# A helical minibinder against a MoaD/ThiS family protein

A lone tyrosine, the only one in the target sequence, marked the binding site on this bacterial MoaD/ThiS family protein. It lay on a sheet of mixed hydrophobic and charged residues, and the site extended to a short helix and the glycine-rich C-terminal tail.

Target: MPVTIEIPTAFRRFTDGAPRVDCTASTVAEALDTLTKRFPGLSRHVRDDSGQIRQFLNIYLNEEDIRFLGGESCALREGDRVLLVPSIAGGSGGC

Starting binder: SLEEMIARDVKWGVTKARILLRHMRSQILVKGVPKAALMDEYENTIRETEEAIRTAKRWGLRKERRKLKELKKELKELFAQ

Modelled complex:
């Protein structure tokens, strides 16, 4: 499914400045994997060493946080938009 | 149609702005200020959405314009705390 991944400003140094990346994927997980294969510098900012999405990265499919849609395995439809929101300063992580 | 495409882009812009504001709200409540990069992205999203609304002015997107106005008011009120 052709979908659009919205790249936050903090990550654009890894996508050559591109604010959006189009890709073909069937699930959010596949879209993220396609994105990080295309732009390897993003890999460590999207997934941790165990392969899970980073704690401080929120991912939205259209209007909804994917945590409410069953996680990254949720299916994509043509024209879907995936938004990445890094919440680095958002009061988490025991700091 | 072109009208439908523009309306979809405007609705997405409003949704994206709302999501970004929610994250800024959390940062403002915890640290008193949002991260500059998040604020920049919010402001860019607002600007792009308002431009799309201006382009579609003759097609009427007053619900979306009102929603943007409410988001701007909410952000202003957060800083007034």
């Amino acid at each position: 499914m052709p979908v659009t991944i919205e790249i936050p400003t903090a990550f654009r140094r890894f996508t050559d400045g591109a604010p959006r990346v189009d890709c073909t994927a069937s699930t959010v997980a596949e879209a993220l994997d396609t994105l990080t294969k295309r732009f390897p510098g993003l890999s460590r900012h999207v997934r941790d060493d165990s392969g899970q999405i980073r704690q401080f990265l929120n991912i939205y499919l259209n209007e909804e946080d994917i945590r409410f849609l069953g996680g990254e395995s949720c299916a994509l439809r043509e024209g879907d938009r995936v938004l990445l929101v890094p919440s680095i300063a958002g009061g988490s992580g025991g700091c | 149609s072109l009208e439908e495409m523009i309306a979809r882009d405007v609705k997405w812009g409003v949704t994206k702005a709302r999501i970004l504001l929610r994250h800024m709200r959390s940062q403002i409540l915890v640290k008193g200020v949002p991260k500059a990069a998040l604020m920049d992205e919010y402001e860019n999203t607002i600007r792009e959405t308002e431009e799309a609304i201006r382009t579609a002015k003759r097609w009427g997107l007053r619900k979306e314009r009102r929603k943007l106005k409410e988001l701007k008011k909410e952000l202003k009120e957060l800083f007034a705390q």

All structures and binding effects were computed, not measured.

The 81-residue binder initially engaged mainly through helix 1. Its Asp9 and Lys16 formed salt bridges with target Arg81 and Glu6, respectively, while its Trp12, Ile19 and His23 lay along the sheet, the last two against target Tyr60. Each step mutated the incumbent, the best design up to that point.

## Helix 1 along the sheet

Step 1 combined T15I and K31R, and binding was predicted to improve greatly. Binder Ile15 rested on target Glu63 as threonine had, while Arg31 grazed target Phe56, Ile88, Ala89 and Gly91, where lysine had made no lasting contact. The binder shifted: its His23 left target Asn58 and Tyr60 to hydrogen-bond with the Pro86 backbone, and joined binder Gln27 against target Ser87. Closer engagement of the tail may explain the gain, although neither mutation was tested alone. Both were carried forward.

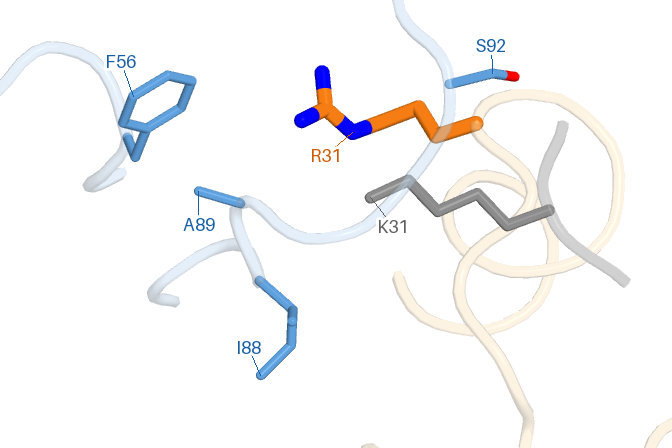
K31R near target Phe56, Ile88 and Ala89, with the old binder laid onto the new pose (old side chain gray, new orange, target residues blue). Only one of the repeated predictions is pictured each time, with dashes for its possible hydrogen bonds; the text counts only contacts that most of the models share.

Step 2 introduced K16N, G32L and E48D, which were expected to weaken binding severely. Binder Lys16 had paired with target Glu6 and covered Leu83, but the short, neutral asparagine only brushed them, and binder Trp12 lost both partners too. Leu32 in the binder's loop made no stable contact, and Asp48 in helix 2 kept the salt bridge to target Arg12, leaving K16N the likeliest cause.

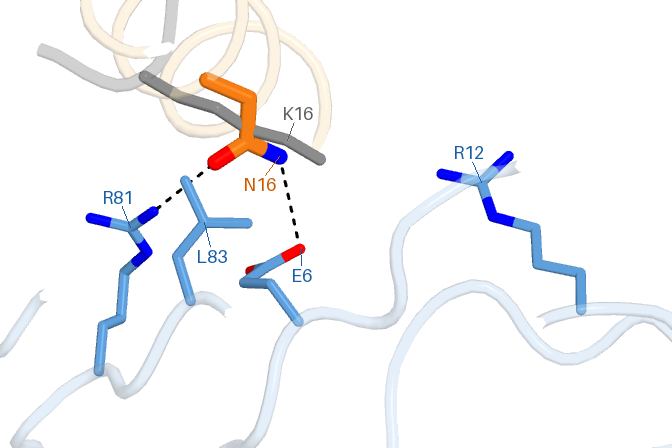
K16N beside target Glu6, Arg12, Arg81 and Leu83.

With W12Y on the binder in step 3, predicted affinity fell far below the incumbent's. Tryptophan had hydrogen-bonded to target Glu6 and lain across Glu6, Asn62, Arg81 and Leu83. The smaller tyrosine ring retained only Asn62 and Arg81, and binder His23 slipped from the target's tail back to Tyr60. In this background, the broader ring apparently helped to hold the pose.

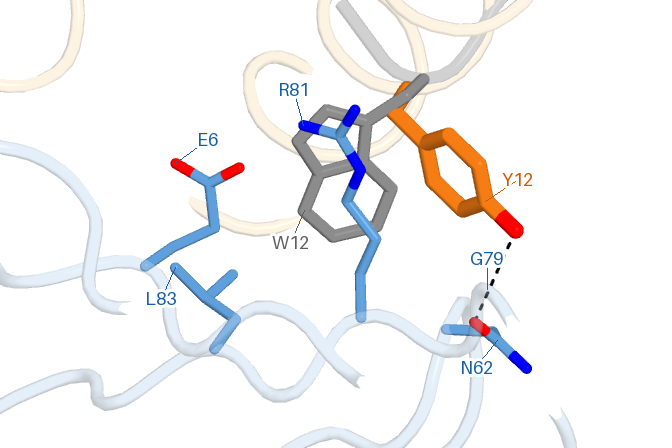
W12Y among target Glu6, Asn62, Arg81 and Leu83.

In step 4, modelled binding with D9Q worsened sharply. Binder Asp9 had formed a salt bridge with target Arg81, whereas the longer, uncharged glutamine found no steady partner. The binder moved, and its His23 and Gln27 released target Ser87, suggesting that a contact near one end of helix 1 supported those near the other.

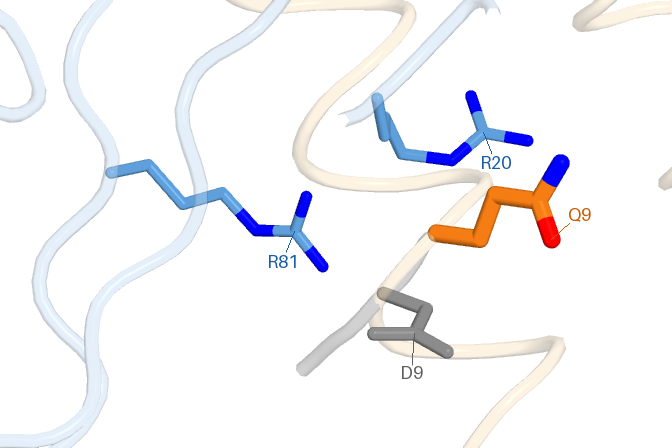
D9Q near target Arg20 and Arg81.

## Helix 2 and the target's short helix

Step 5 brought together Q27M, D40A and N44S, and the prediction was much weaker binding. Binder Met27 still touched target Ser87, but Ala40 gave up a glancing contact with target Thr9, and Ser44 lost asparagine's hydrogen bond to the same residue. Binder His23 also left the tail. The loss of polar groups on either helix could have been responsible.

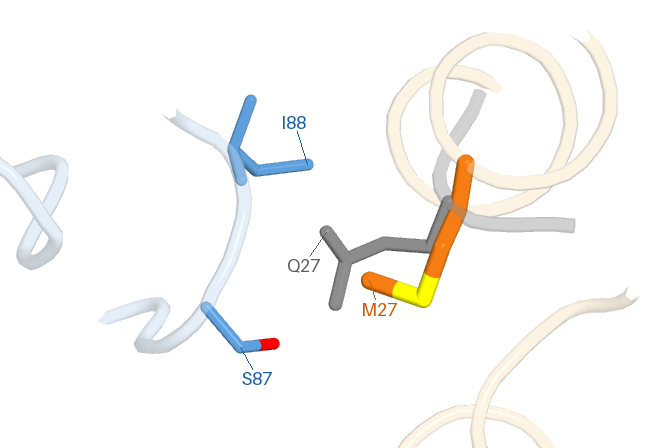
Q27M beside target Ser87 and Ile88.

With I15N, V30L and E41H in step 6, computed affinity dropped steeply relative to the incumbent. Binder Asn15 added a hydrogen bond to target Glu63, and Leu30 reached target Ile88. However, binder His41 lay against target Pro8 without the hydrogen bonds that glutamate had made to Thr9 and its backbone. Losing that carboxylate, along with the contacts to target Ser87, may have outweighed the additions.

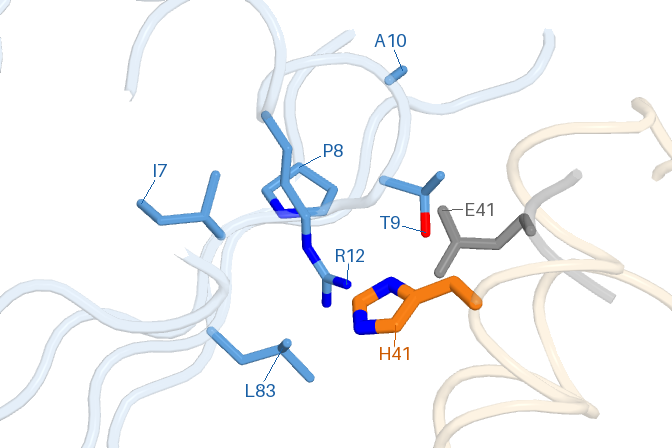
E41H near target Pro8, Thr9, Ala10 and Arg12.

Binding with I15M, E41D and E48N, in step 7, was predicted to worsen. Binder Met15 stayed on target Glu63, and Asp41 preserved the hydrogen bonds to target Thr9 while gaining a salt bridge to target Arg12. Binder Asn48 lost the bridge that glutamate had made to that arginine, and as the pose changed, binder Leu20 came off target Val85. Relocating the charge pair may have drawn the binder out of position.

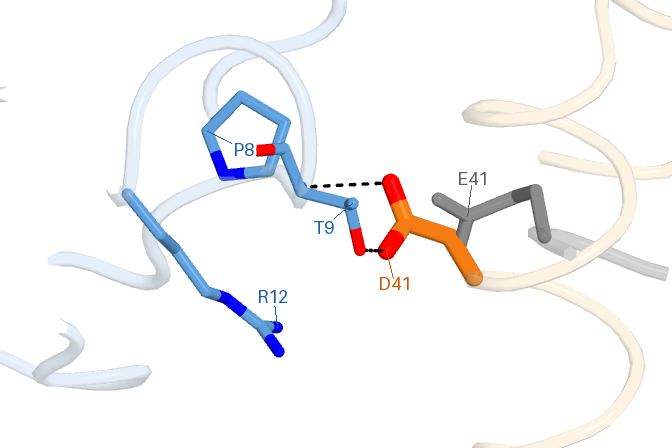
E41D beside target Pro8, Thr9 and Arg12, with the old binder superposed on the new pose.

Step 8 tested D40Y, which was expected to weaken binding greatly. The binder's new tyrosine lay against target Thr9, which aspartate had only skimmed, but the pose moved and binder Trp12 lost target Glu6 and Leu83. Extra bulk on helix 2 seemed to gain a local contact at the expense of helix 1.

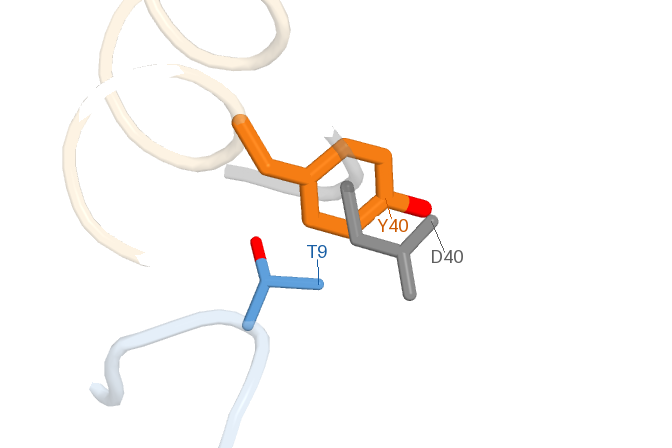
D40Y next to target Thr9.

## The length of helix 1 and the adjoining loop

With R8S and W12N in step 9, predicted affinity decreased drastically, and the variant could not be placed reliably on the target. Binder Arg8 had lacked a regular partner, so removal of the Trp12 ring from the sheet was the more plausible cause.

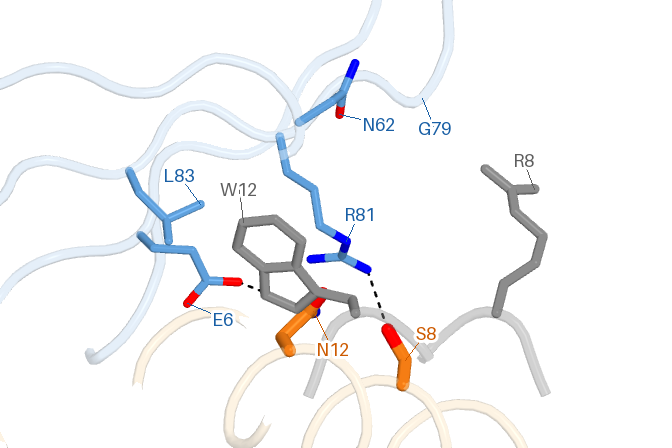
W12N and R8S with target Glu6, Asn62, Arg81 and Leu83.

In step 10, computed binding with D9Q, V30F and E48D was far poorer. Binder Gln9 and Asp48 lost the salt bridges to target Arg81 and Arg12, respectively, and Phe30, like the valine it replaced, made no lasting contact. Aspartate at binder position 48 had kept its bridge in step 2, so the shorter acid's reach probably depended on the pose.

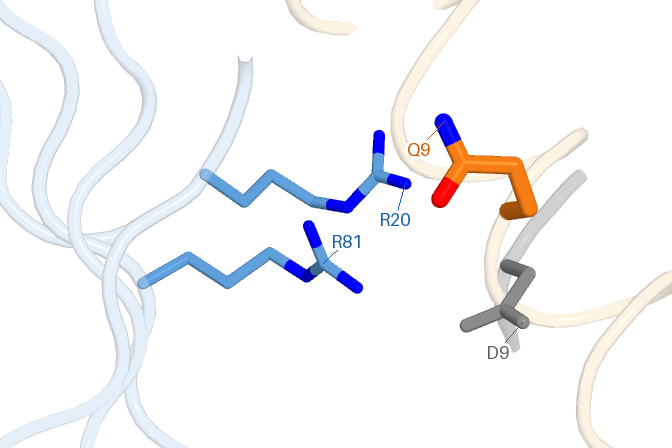
D9Q with target Arg20 and Arg81.

Step 11 made the single mutation R31F, and the prediction was stronger binding. Where arginine had only brushed the tail, binder Phe31 settled against target Ala89 and Gly90. Binder Gln27 also gained hydrogen bonds to the backbone of target Ile88 and Ala89. Small residues leave their backbone accessible to a flat ring, which may have steadied the tail. This variant became the incumbent.

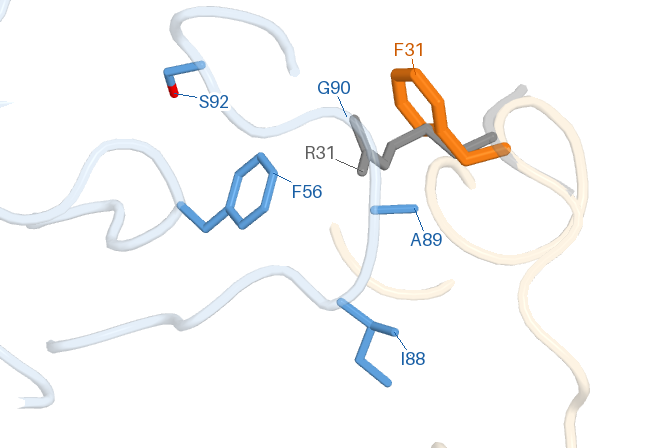
R31F near target Phe56, Ile88, Ala89 and Gly90.

With I19Y and H23I in step 12, modelled affinity fell far short of the new incumbent's, and no dependable pose emerged. Binder Ile19 had fitted against target Tyr60 and Leu83, while His23 had touched target Val85 and Ser87 and bonded to the Pro86 backbone. Tyrosine may have crowded the sheet, and an isoleucine side chain cannot hydrogen-bond, but the two effects were not separated.

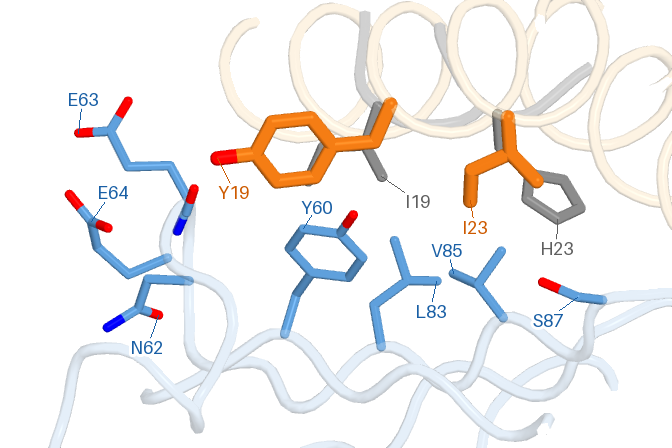
I19Y and H23I near target Tyr60, Leu83, Val85 and Ser87, with the variant laid onto the earlier design's pose.

Binding with V33M, in step 13, was predicted to worsen greatly. Val33 in the binder's loop had rested on target Ile88, but methionine made no stable contact, and binder His23 and Gln27 lost target Ser87. A compact, branched side chain may have braced the tail better than a long, flexible one.

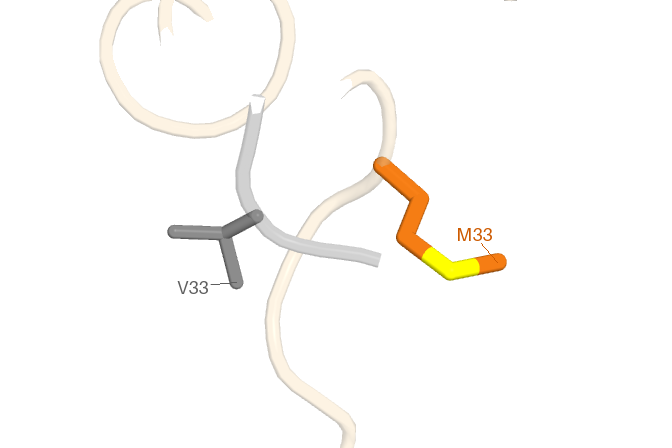
V33M, with the old binder laid onto the new pose and no target residue near enough to draw.

Step 14 introduced D9N, which was expected to leave binding about unchanged. Binder Asn9 replaced the salt bridge to target Arg81 with a hydrogen bond. Set against the earlier glutamine result, this suggested that side-chain length and a polar contact mattered more than charge. The incumbent kept Asp9.

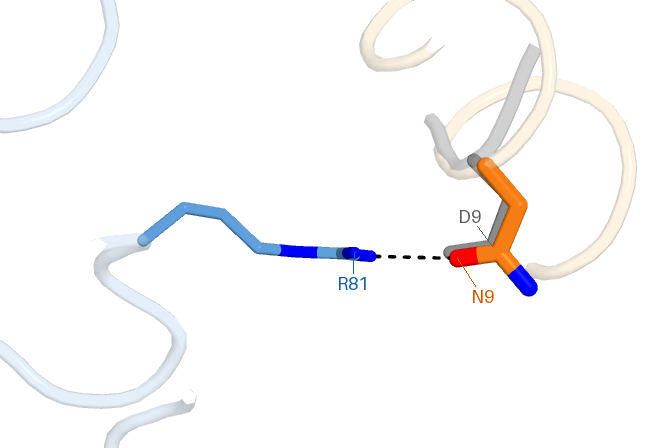
D9N beside target Arg81.

## The target's tail and the charged end of its sheet

With H23L, F31L and L38M in step 15, computed affinity decreased steeply. Binder Leu23 kept target Val85 but lost Ser87 and the Pro86 hydrogen bond. Binder Leu31 did not replace the ring on target Ala89 and Gly90, and Met38 lay on target Val85 where leucine had met Ile88. All three mutations thus removed tail contacts, and the shifted binder also lost the bridge from its Lys16 to target Glu6. A new bridge from binder Asp9 to target Arg20 apparently did not compensate.

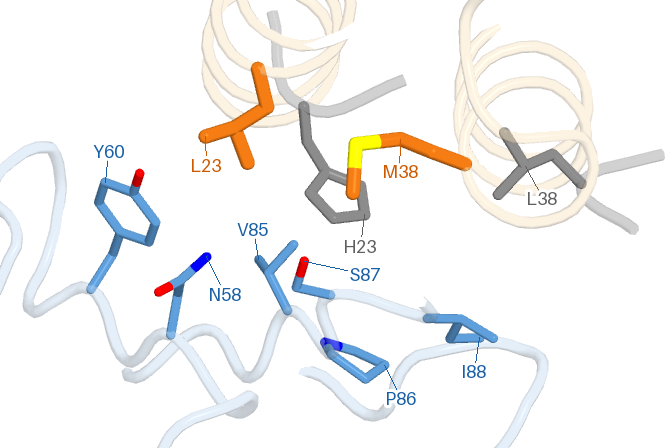
H23L and L38M near target Tyr60, Val85, Pro86, Ser87 and Ile88.

In step 16, predicted binding with W12N alone deteriorated severely, and the binder had no well-defined position. Asparagine presumably could not span the surface that tryptophan had covered across target Glu6, Asn62, Arg81 and Leu83. This mutation was probably enough to account for step 9.

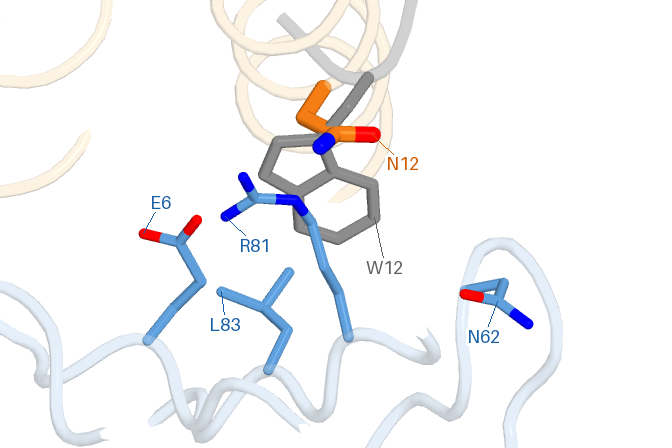
W12N among target Glu6, Asn62, Arg81 and Leu83.

Step 17 combined W12Y, A37L and E51R, which were expected to strengthen binding. Binder Tyr12 touched target Glu6, Asn62 and Arg81, though without tryptophan's hydrogen bond or its contact with Leu83. On helix 2, Leu37 pressed against target Ile88, which alanine had scarcely reached, while Arg51, like the glutamate before it, had no steady partner. Since W12Y alone had fared badly in step 3, firmer tail contacts from binder Phe31 and Leu37 may have made tyrosine tolerable, but no single mutation could be credited. All three were carried forward.

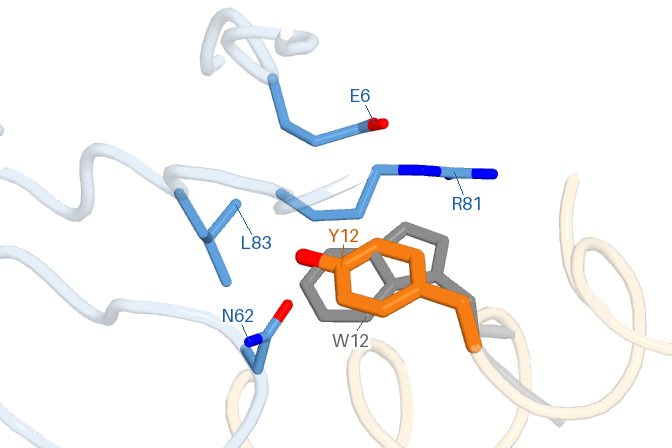
W12Y beside target Glu6, Asn62, Arg81 and Leu83.

With Y12R and Q27S in step 18, modelled affinity dropped far below the incumbent's. The binder's new arginine bonded to the backbone of target Gly79, but lost Glu6 and Asn62 and brought a positive charge close to target Arg81. Binder Ser27 lost all of glutamine's tail contacts. Both repulsion and the shorter reach could have contributed.

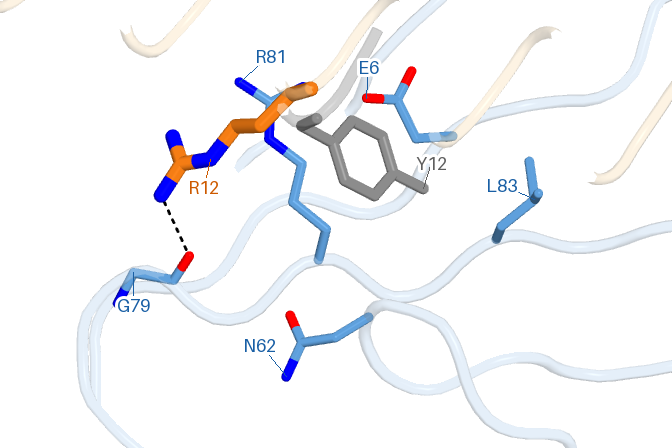
Y12R near target Glu6, Asn62, Gly79 and Arg81.

Binding with Q27L and E48Q, in step 19, was predicted to worsen sharply. Binder Leu27 touched target Ile88 but could not reproduce glutamine's hydrogen bonds to the tail backbone, and neutral Gln48 lost the salt bridge to target Arg12. Hydrophobic contact seemed a poor substitute for these polar links.

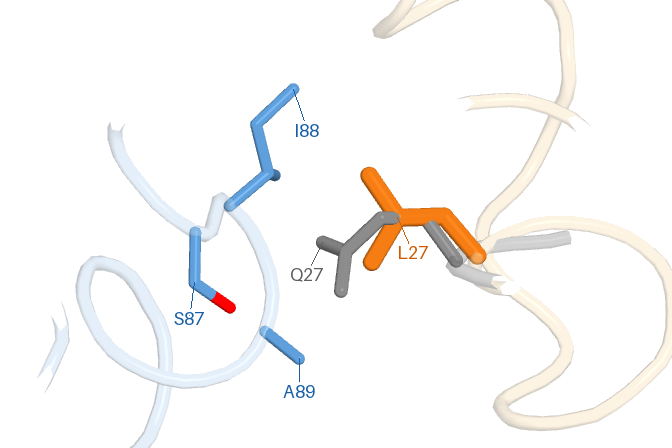
Q27L beside target Ser87, Ile88 and Ala89.

## The whole interface

The best design came from step 17 and differed from the start by W12Y, T15I, K31F, A37L and E51R. Its interface was modelled with confidence, and its predicted binding was far better than the starting binder's.

Final binder: SLEEMIARDVKYGVIKARILLRHMRSQILVFGVPKALLMDEYENTIRETERAIRTAKRWGLRKERRKLKELKKELKELFAQ

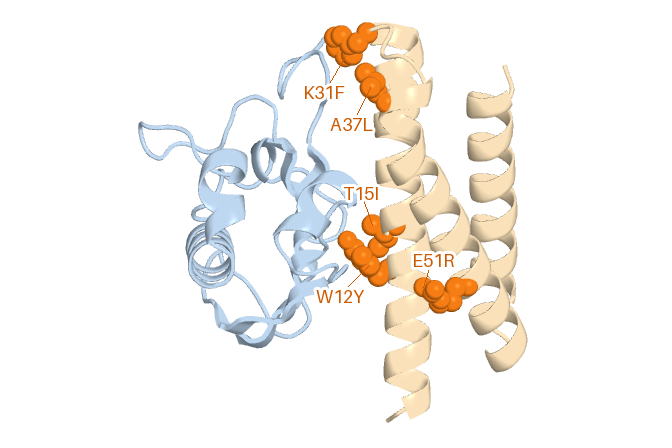
The final complex, with the target pale blue, the binder pale orange and side chains that differ from the start as orange spheres.

The predictions favored a binder that held the sheet, tail and short helix at once. On the sheet, this meant aspartate or asparagine at binder position 9 facing target Arg81, an aromatic ring at 12 (tryptophan, or tyrosine in the final background), and lysine at 16 paired with target Glu6. Aliphatic residues at binder positions 15, 19 and 20 completed that face. Along the tail, the preferred binder offered His23 and Gln27 to the backbone, laid Phe31 over target Ala89 and Gly90, and gathered its Val33, Leu37 and Leu38 around target Ile88. At the short helix, binder glutamates at 41 and 48 met target Thr9 and Arg12, respectively.

As single mutations on the binder, glutamine at 9, asparagine at 12, methionine at 33 and tyrosine at 40 were strongly disfavored, as was tyrosine at 12 in an earlier background. With less certainty, because the mutations came in groups, the predictions also argued against arginine at 12, a bulky ring at 19, and removing the hydrogen bonds or salt bridges made by positions 16, 23, 27, 41 and 48.